# A minibinder against a PadR family transcriptional regulator

The surface covered by this binder lay on a bacterial PadR family transcriptional regulator. It ran from a short loop, along a helix bearing tyrosine and histidine, to strands that presented a tryptophan among basic side chains.

Target sequence: MLNKELVAASSTPLILSILAEGESYGYEIIQRISELSEEEISWSEGMLYPVLHRLEKEELVTSEWRLMDSGRKRKYYRLNKKGVSALQEEKHQWGIVNNTLNRLWKGSYA

Starting binder, 89 residues: SKMEKIREYAKMIEELLNEYAKKNPKFKKALELFRKLKKDKPNAEKIAKQILKLVAEIEEEAKAKGVAKLFDFGELFWLLYEFFDLFIQ

The two are predicted to dock like this:
Amino acid sequence: MLNKELVAASSTPLILSILAEGESYGYEIIQRISELSEEEISWSEGMLYPVLHRLEKEELVTSEWRLMDSGRKRKYYRLNKKGVSALQEEKHQWGIVNNTLNRLWKGSYA
Amino acid sequence: SKMEKIREYAKMIEELLNEYAKKNPKFKKALELFRKLKKDKPNAEKIAKQILKLVAEIEEEAKAKGVAKLFDFGELFWLLYEFFDLFIQ
Repeated sequence: MLNKELVAASSTPLILSILAEGESYGYEIIQRISELSEEEISWSEGMLYPVLHRLEKEELVTSEWRLMDSGRKRKYYRLNKKGVSALQEEKHQWGIVNNTLNRLWKGSYA
Repeated sequence: SKMEKIREYAKMIEELLNEYAKKNPKFKKALELFRKLKKDKPNAEKIAKQILKLVAEIEEEAKAKGVAKLFDFGELFWLLYEFFDLFIQ
């Protein structure tokens, strides 16, 4: 289970990465993250919606209403072109951290 | 119209909070804050943050107790954000 700071730092790249796979809605995003993390990351709607709201205000994602087969309405989010660029920058930044830590951890056993 | 959407969402939010308060009294405070927000537009942004924080805390508690399914938190957060975007500008 991730601590709060790590959850907050990782939420943007995780959400943008899921939306890069295709458009989605809140509950579906939560389920996808839980599945990918083998239930180590368990988000709430209250954690997710502030991030989605911010990403839309920053114009990294857009949203639209859709009527589901069940008759329920869902607000779908999709990654736009600016969001794709933001995702590439997130990948770069997280790559720097990952590579640095791996070098330090591998050095412990050489 | 924008004003019609504001009224529609406000009605939906009040009905939802009032129903949820029957199952968890903590929603009574959220309802009180929502009614105050509608009457105190200069402070609406501050009150909105209080509502969102309170509802998020209720959700976390409900998940810990295994009773989160009694409430549609996704619908509630969605309505709150849509309403606040329109009402607060």

In the starting design, the binder's third helix met target residues W43 to G46. Its fourth helix lay across the target's Y49, P50 and H53 and reached W65 and K75 on the strands. All structures and outcomes here were predicted computationally, with no experimental check. Each variant was made from, and compared with, the best design up to that point, called the current lead.

## M12→E

M12, in the binder's first helix, had no steady contact with the target. With glutamate in its place, the variant was expected to be a stronger binder and became the current lead. E12 made no lasting contact either, but binder D72 gained a salt bridge to target R74, and binder D85 packed against target H53. Any benefit was presumably indirect.

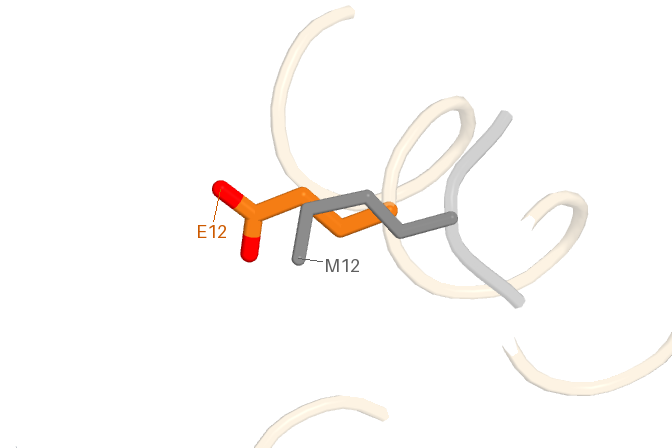
The M12→E site, with no target residue near enough to draw; close-ups show the old side chain in gray, the new in orange and target residues in blue. In every panel, a dashed line is a polar contact in that particular model; only those that persist from model to model count as bonds in the text.

## R7→E

This replacement reversed the charge of binder R7, another first-helix residue without a steady partner on the target. Predicted binding was about the same, and the lead was kept. E7 also stayed out of the interface, which probably explained the indifference.

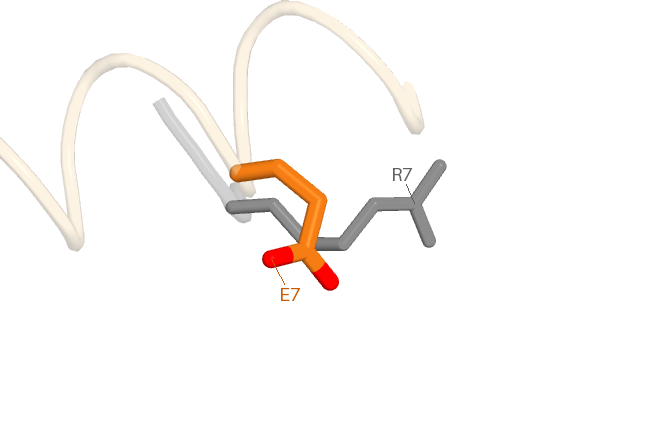
R7→E, with no target residue close enough to show.

## G74→R

Binder G74, in the fourth helix, only grazed the target's E45 and Y49. Arginine here was expected to make a far weaker binder and was dropped. No reliable placement on the target emerged, so there were no new contacts to read. A long side chain may simply not have fitted where glycine had allowed a close approach.

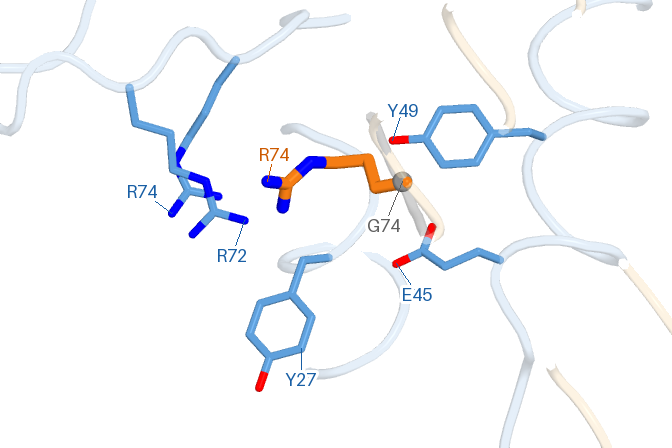
G74→R with target residues Y27, E45, Y49, R72 and R74.

## Y9→L and E82→D

Binder Y9, in the first helix, had no regular target contact. Binder E82, in the fourth, formed a salt bridge with target K75 but also lay near the like-charged target E56. Replacing both gave what was expected to be a far stronger binder, and this became the current lead.

L9 remained out of contact, while D82 kept the bridge to K75 without the close approach to E56. Binder E12 gained a salt bridge to target K73, and binder D72 lost its bridge to target R74. The shorter acid plausibly preserved an attraction while easing a repulsion, but neither replacement was tried alone, so the credit could not be divided.

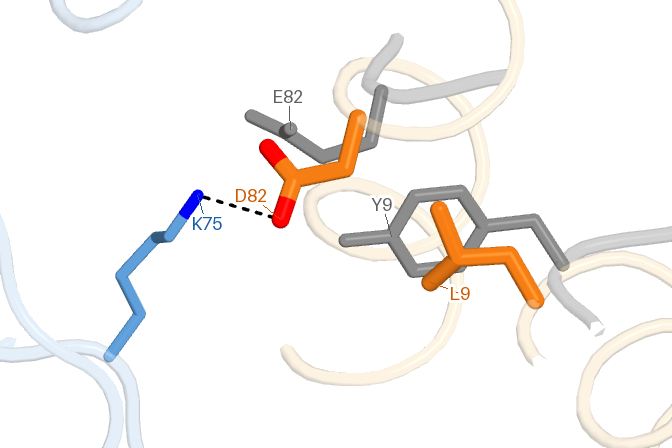
E82→D, made together with Y9→L, beside target K75.

## D85→G

From the fourth helix, binder D85 packed against and hydrogen-bonded to target H53, and formed a salt bridge with target K57. The glycine variant was expected to be a weaker binder and was set aside. G85 held none of these contacts, suggesting that the carboxylate had been useful beside the histidine and lysine.

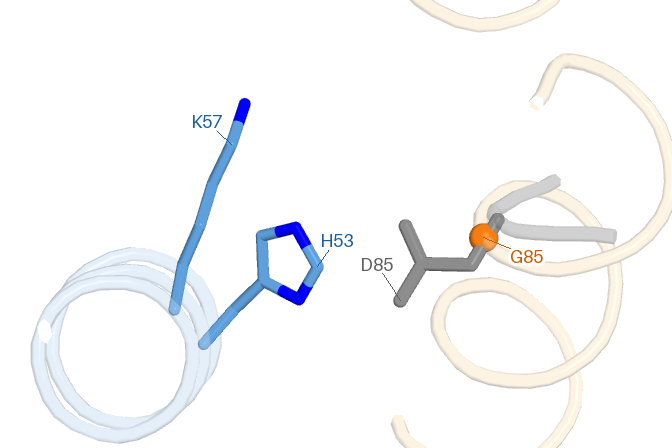
D85→G with target H53 and K57.

## G74→N

Asparagine was placed at binder G74, which had lightly brushed target E45 and Y49. The prediction was for a weaker binder, so the glycine stayed. N74 nevertheless packed against and hydrogen-bonded to both residues, and binder D72 regained its bridge to target R74. These additions apparently did not repay the cost of fitting a side chain into a tight space.

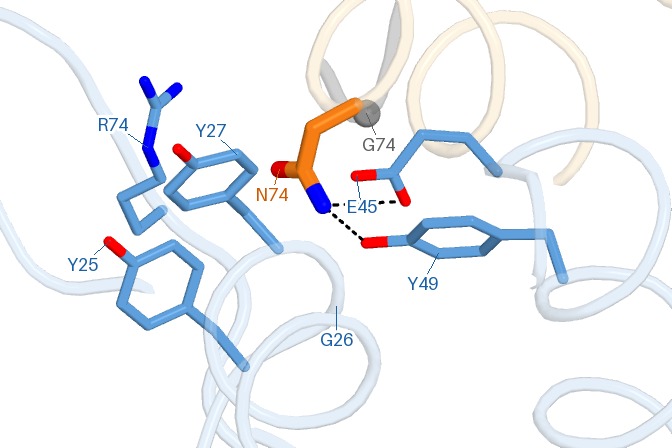
G74→N among target residues including Y27, E45, Y49 and R74.

## E60→D

Binder E60, in the third helix, hydrogen-bonded to S44 in the target's loop. Shortening it to aspartate left the expected binding essentially unchanged, and the lead stood. D60 made only glancing contact with S44, so this hydrogen bond seemed to contribute little.

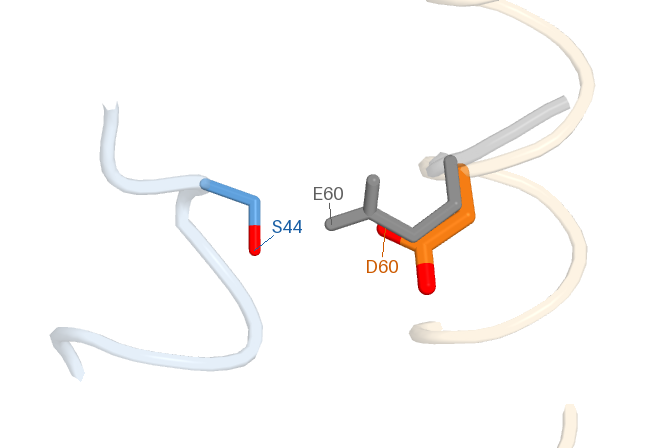
E60→D beside target S44.

## V67→N

V67 sat in a binder loop, without persistent contact with the target. The asparagine variant was expected to be neither a stronger nor a weaker binder and was not adopted. N67 found no partner either, consistent with a position of little importance to recognition.

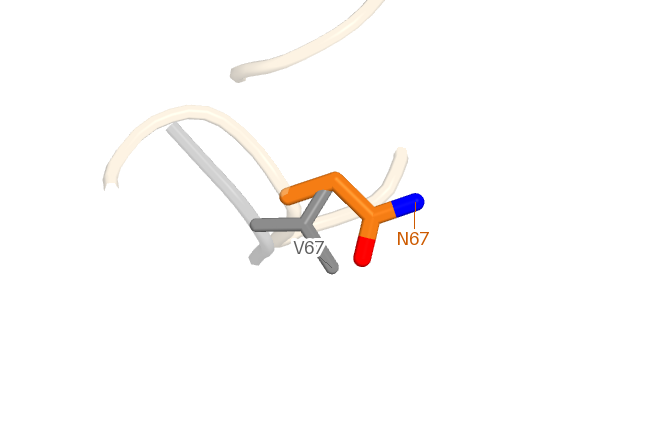
V67→N, with no target residue within drawing distance.

## Y81→V

The ring of binder Y81, in the fourth helix, rested on the target's Y49, P50 and H53. With valine, a far weaker binder was expected, and the tyrosine was retained. V81 still touched Y49 and H53 but no longer reached P50. Nearby contacts rearranged: binder D85 stopped packing on H53, and binder D72 traded target R72 for target R74. A small branched side chain probably could not cover this patch as a broad ring did.

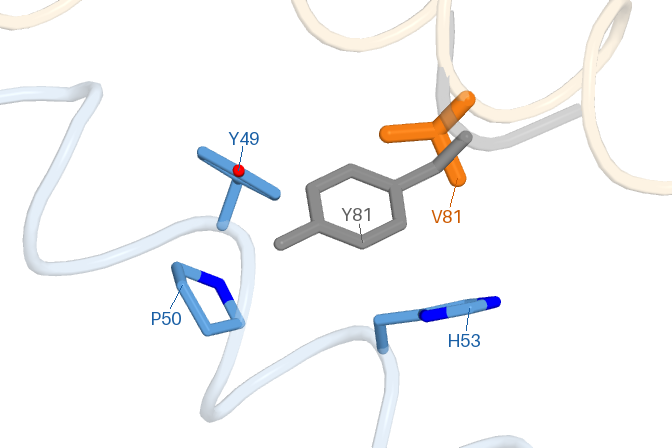
Y81→V against target Y49, P50 and H53.

## E59→R

Binder E59, in the third helix, packed against target S44 and E45 and hydrogen-bonded to the backbone of target E45 and G46. Reversing its charge was expected to yield a far weaker binder, and the variant was discarded.

R59 did form a salt bridge with E45, but the binder shifted on the target. Binder E60, K63 and F73 lost their contacts with target S44, W43 and E45, respectively, while new contacts formed at the target's strands. Glutamate can accept hydrogen bonds from backbone amides and the arginine side chain cannot, so E59 had probably anchored this end of the interface.

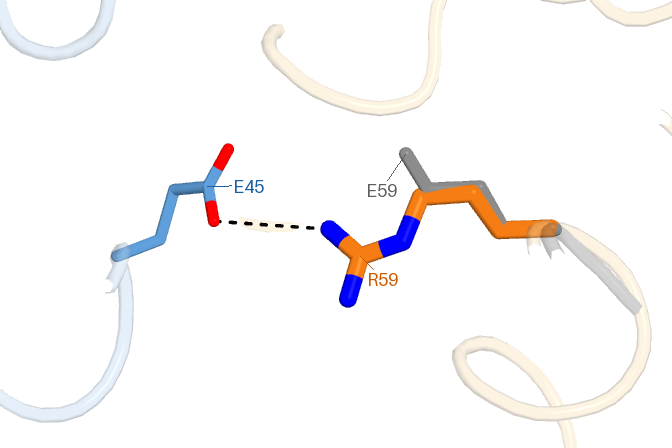
E59→R near target E45, with the earlier binder superimposed on the new pose.

## G74→T

Binder G74, with its faint contact to target E45 and Y49, was replaced by threonine. This variant was expected to be a far weaker binder and was not kept. T74 hydrogen-bonded to E45 and packed on it and on target R74, but the binder moved, and its E59 lost its packing on target S44 and E45 and its bond to the E45 backbone. As with arginine and asparagine, lack of room was the likely problem.

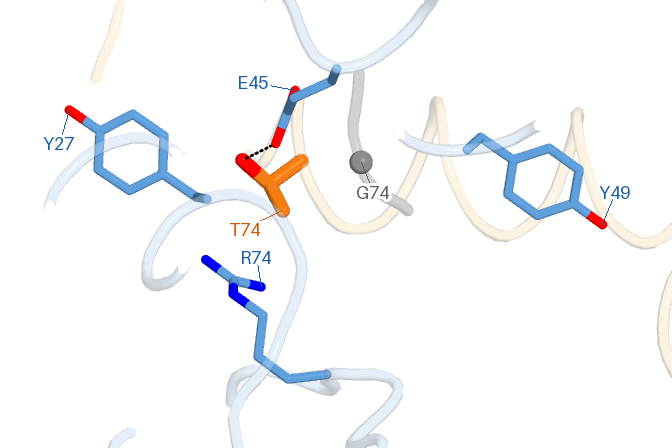
G74→T with target Y27, E45, Y49 and R74.

## F77→Q and D85→Q

Two fourth-helix residues of the binder became glutamine: F77, which packed on target E45, G46 and Y49, and D85, which engaged target H53 and K57. The pair was expected to produce a far weaker binder, leaving the lead in place. The complex could not be modelled with confidence. Losing an aromatic face and a charged contact together may have left too little to hold the helix, though this variant could not separate the two effects.

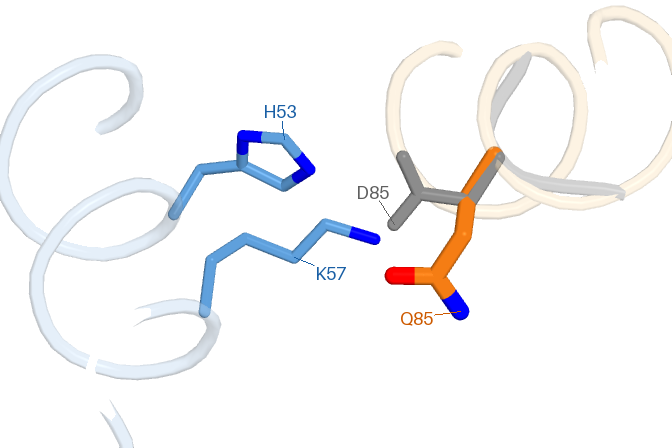
D85→Q from the double variant, superimposed on the earlier design's pose, with target H53 and K57.

## D85→Q

Glutamine next replaced only binder D85, the partner of target H53 and K57. A weaker binder was expected, and the aspartate stayed. Q85 packed on H53 but lacked the hydrogen bond and the salt bridge, as glycine had, which pointed again to the carboxylate. The milder setback suggested that F77→Q had added to the damage in the double variant, although it was never tried alone.

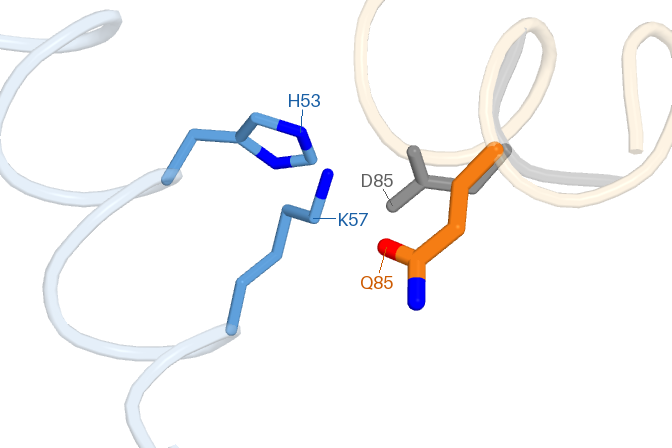
D85→Q alone, beside target H53 and K57.

## W78→Y

Binder W78, in the fourth helix, packed against target Y49, W65, K73 and K75. Exchanging it for tyrosine led to the expectation of a far weaker binder, and the replacement was rejected. Y78 kept all of these contacts except K73, and binder L79 began to pack on W65. Such modest changes did not explain so large a decline.

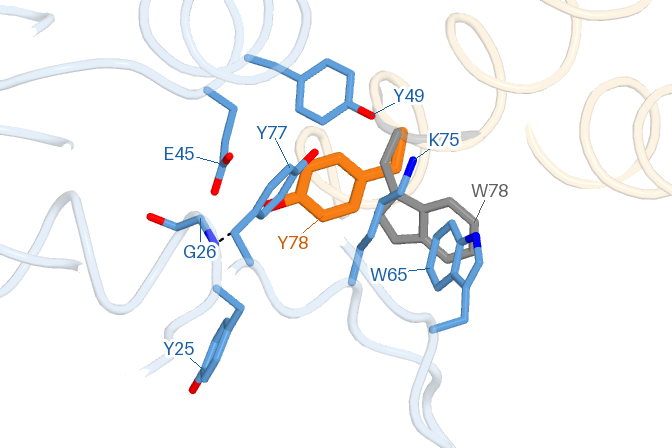
W78→Y among target residues including Y49, W65 and K75.

## W78→G

Glycine removed the side chain of binder W78 altogether, and with it the ring that lay against target Y49, W65, K73 and K75. The result was expected to be a stronger binder and took over as the current lead.

G78 scarcely touched Y49, W65 and K75, but its neighbours engaged further. The backbone of binder G74 hydrogen-bonded to target Y49, while binder L79 packed on target W65 and binder D82 hydrogen-bonded to it. Removing the ring may have let the helix settle against the target in a way that neither aromatic residue allowed. Size alone was not the explanation, since tyrosine had fared far worse than the larger tryptophan.

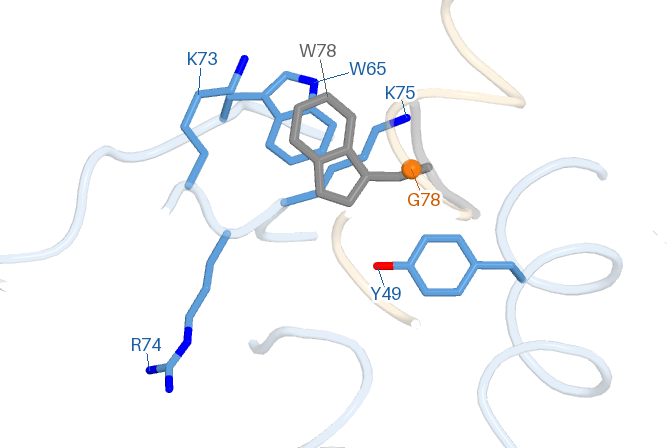
W78→G with target Y49, W65, K73, R74 and K75.

## D82→I

Binder D82 now held both a hydrogen bond to target W65 and a salt bridge to target K75. Isoleucine was expected to make the design a far weaker binder and was not carried forward. I82 packed on W65 but could form neither polar interaction. The site seemed to need an acid more than additional hydrophobic surface.

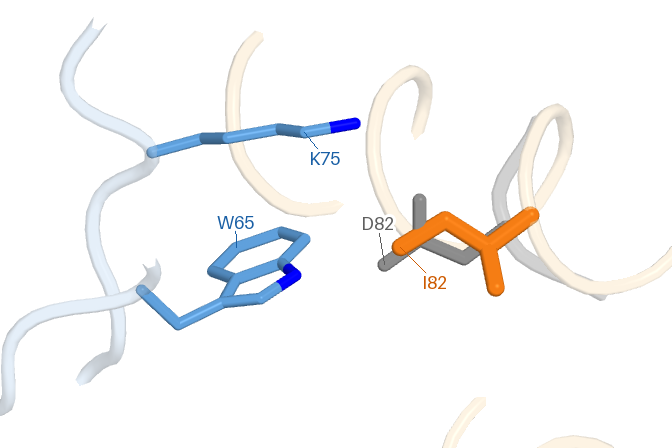
D82→I beside target W65 and K75.

## A64→K

Binder A64, in the third helix, had no stable contact with the target. Lysine made no appreciable difference to predicted binding, so the lead was unchanged. K64 also stayed clear of the target, presumably leaving its charge with little to act on.

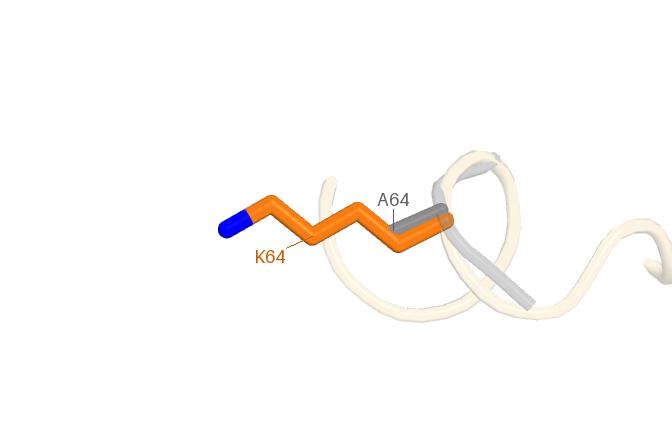
A64→K, with no target residue near enough to appear.

## E59→K and G78→D

Lysine replaced binder E59, which gripped target S44 to G46, and aspartate replaced binder G78, which lay lightly against target Y49, W65 and K75. Together they were expected to give a far weaker binder, and neither was kept.

K59 formed a salt bridge with target E45. D78 packed on Y49, W65 and K75 and hydrogen-bonded to Y49 and the K75 backbone. However, binder E60, K63 and F73 lost the same contacts as with E59→R. That resemblance implicated the lysine, but the effect of D78 alone remained unknown.

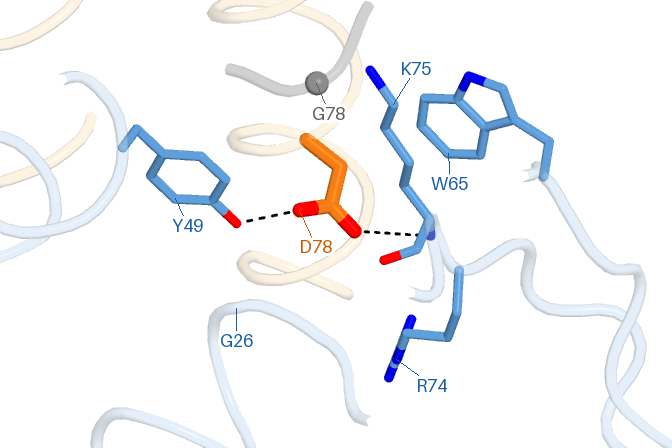
G78→D, made together with E59→K, among target G26, Y49, W65, R74 and K75.

## The resulting design

The best design overall carried Y9→L, M12→E, W78→G and E82→D. It had a confidently predicted interface and was expected to be a far stronger binder than the starting design.

Final sequence: SKMEKIRELAKEIEELLNEYAKKNPKFKKALELFRKLKKDKPNAEKIAKQILKLVAEIEEEAKAKGVAKLFDFGELFGLLYDFFDLFIQ

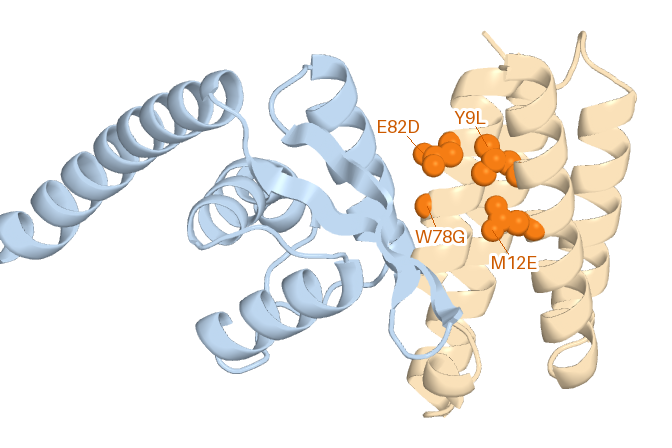
The final complex, with the target in pale blue, the binder in pale orange and the side chains that differ from the start as orange spheres.

## What the predictions favored on this surface

The predictions favored an interface carried by the binder's fourth helix and anchored by E59 on its third. Aromatic side chains at binder positions 77 and 81 covered the target from E45 to H53, with the firmer evidence for Y81. Acids suited three sites: binder E59 at the backbone of target E45 and G46, binder D82 at target W65 and K75, and binder D85 at target H53. Binder E12 and E75 added salt bridges to target K73 and R72, respectively.

Glycine was the best residue tried at binder positions 74 and 78, probably because it let the helix lie close to target Y49 and W65. Binder positions 7, 60, 64 and 67 tolerated the replacements tried. The changes to avoid were a side chain at 74, tyrosine at 78, a positive charge at 59, a small residue such as valine at 81, and loss of the acid at 82 or 85. On this target, a side chain that gained contacts of its own often accompanied weaker predicted binding, especially when its neighbours lost theirs.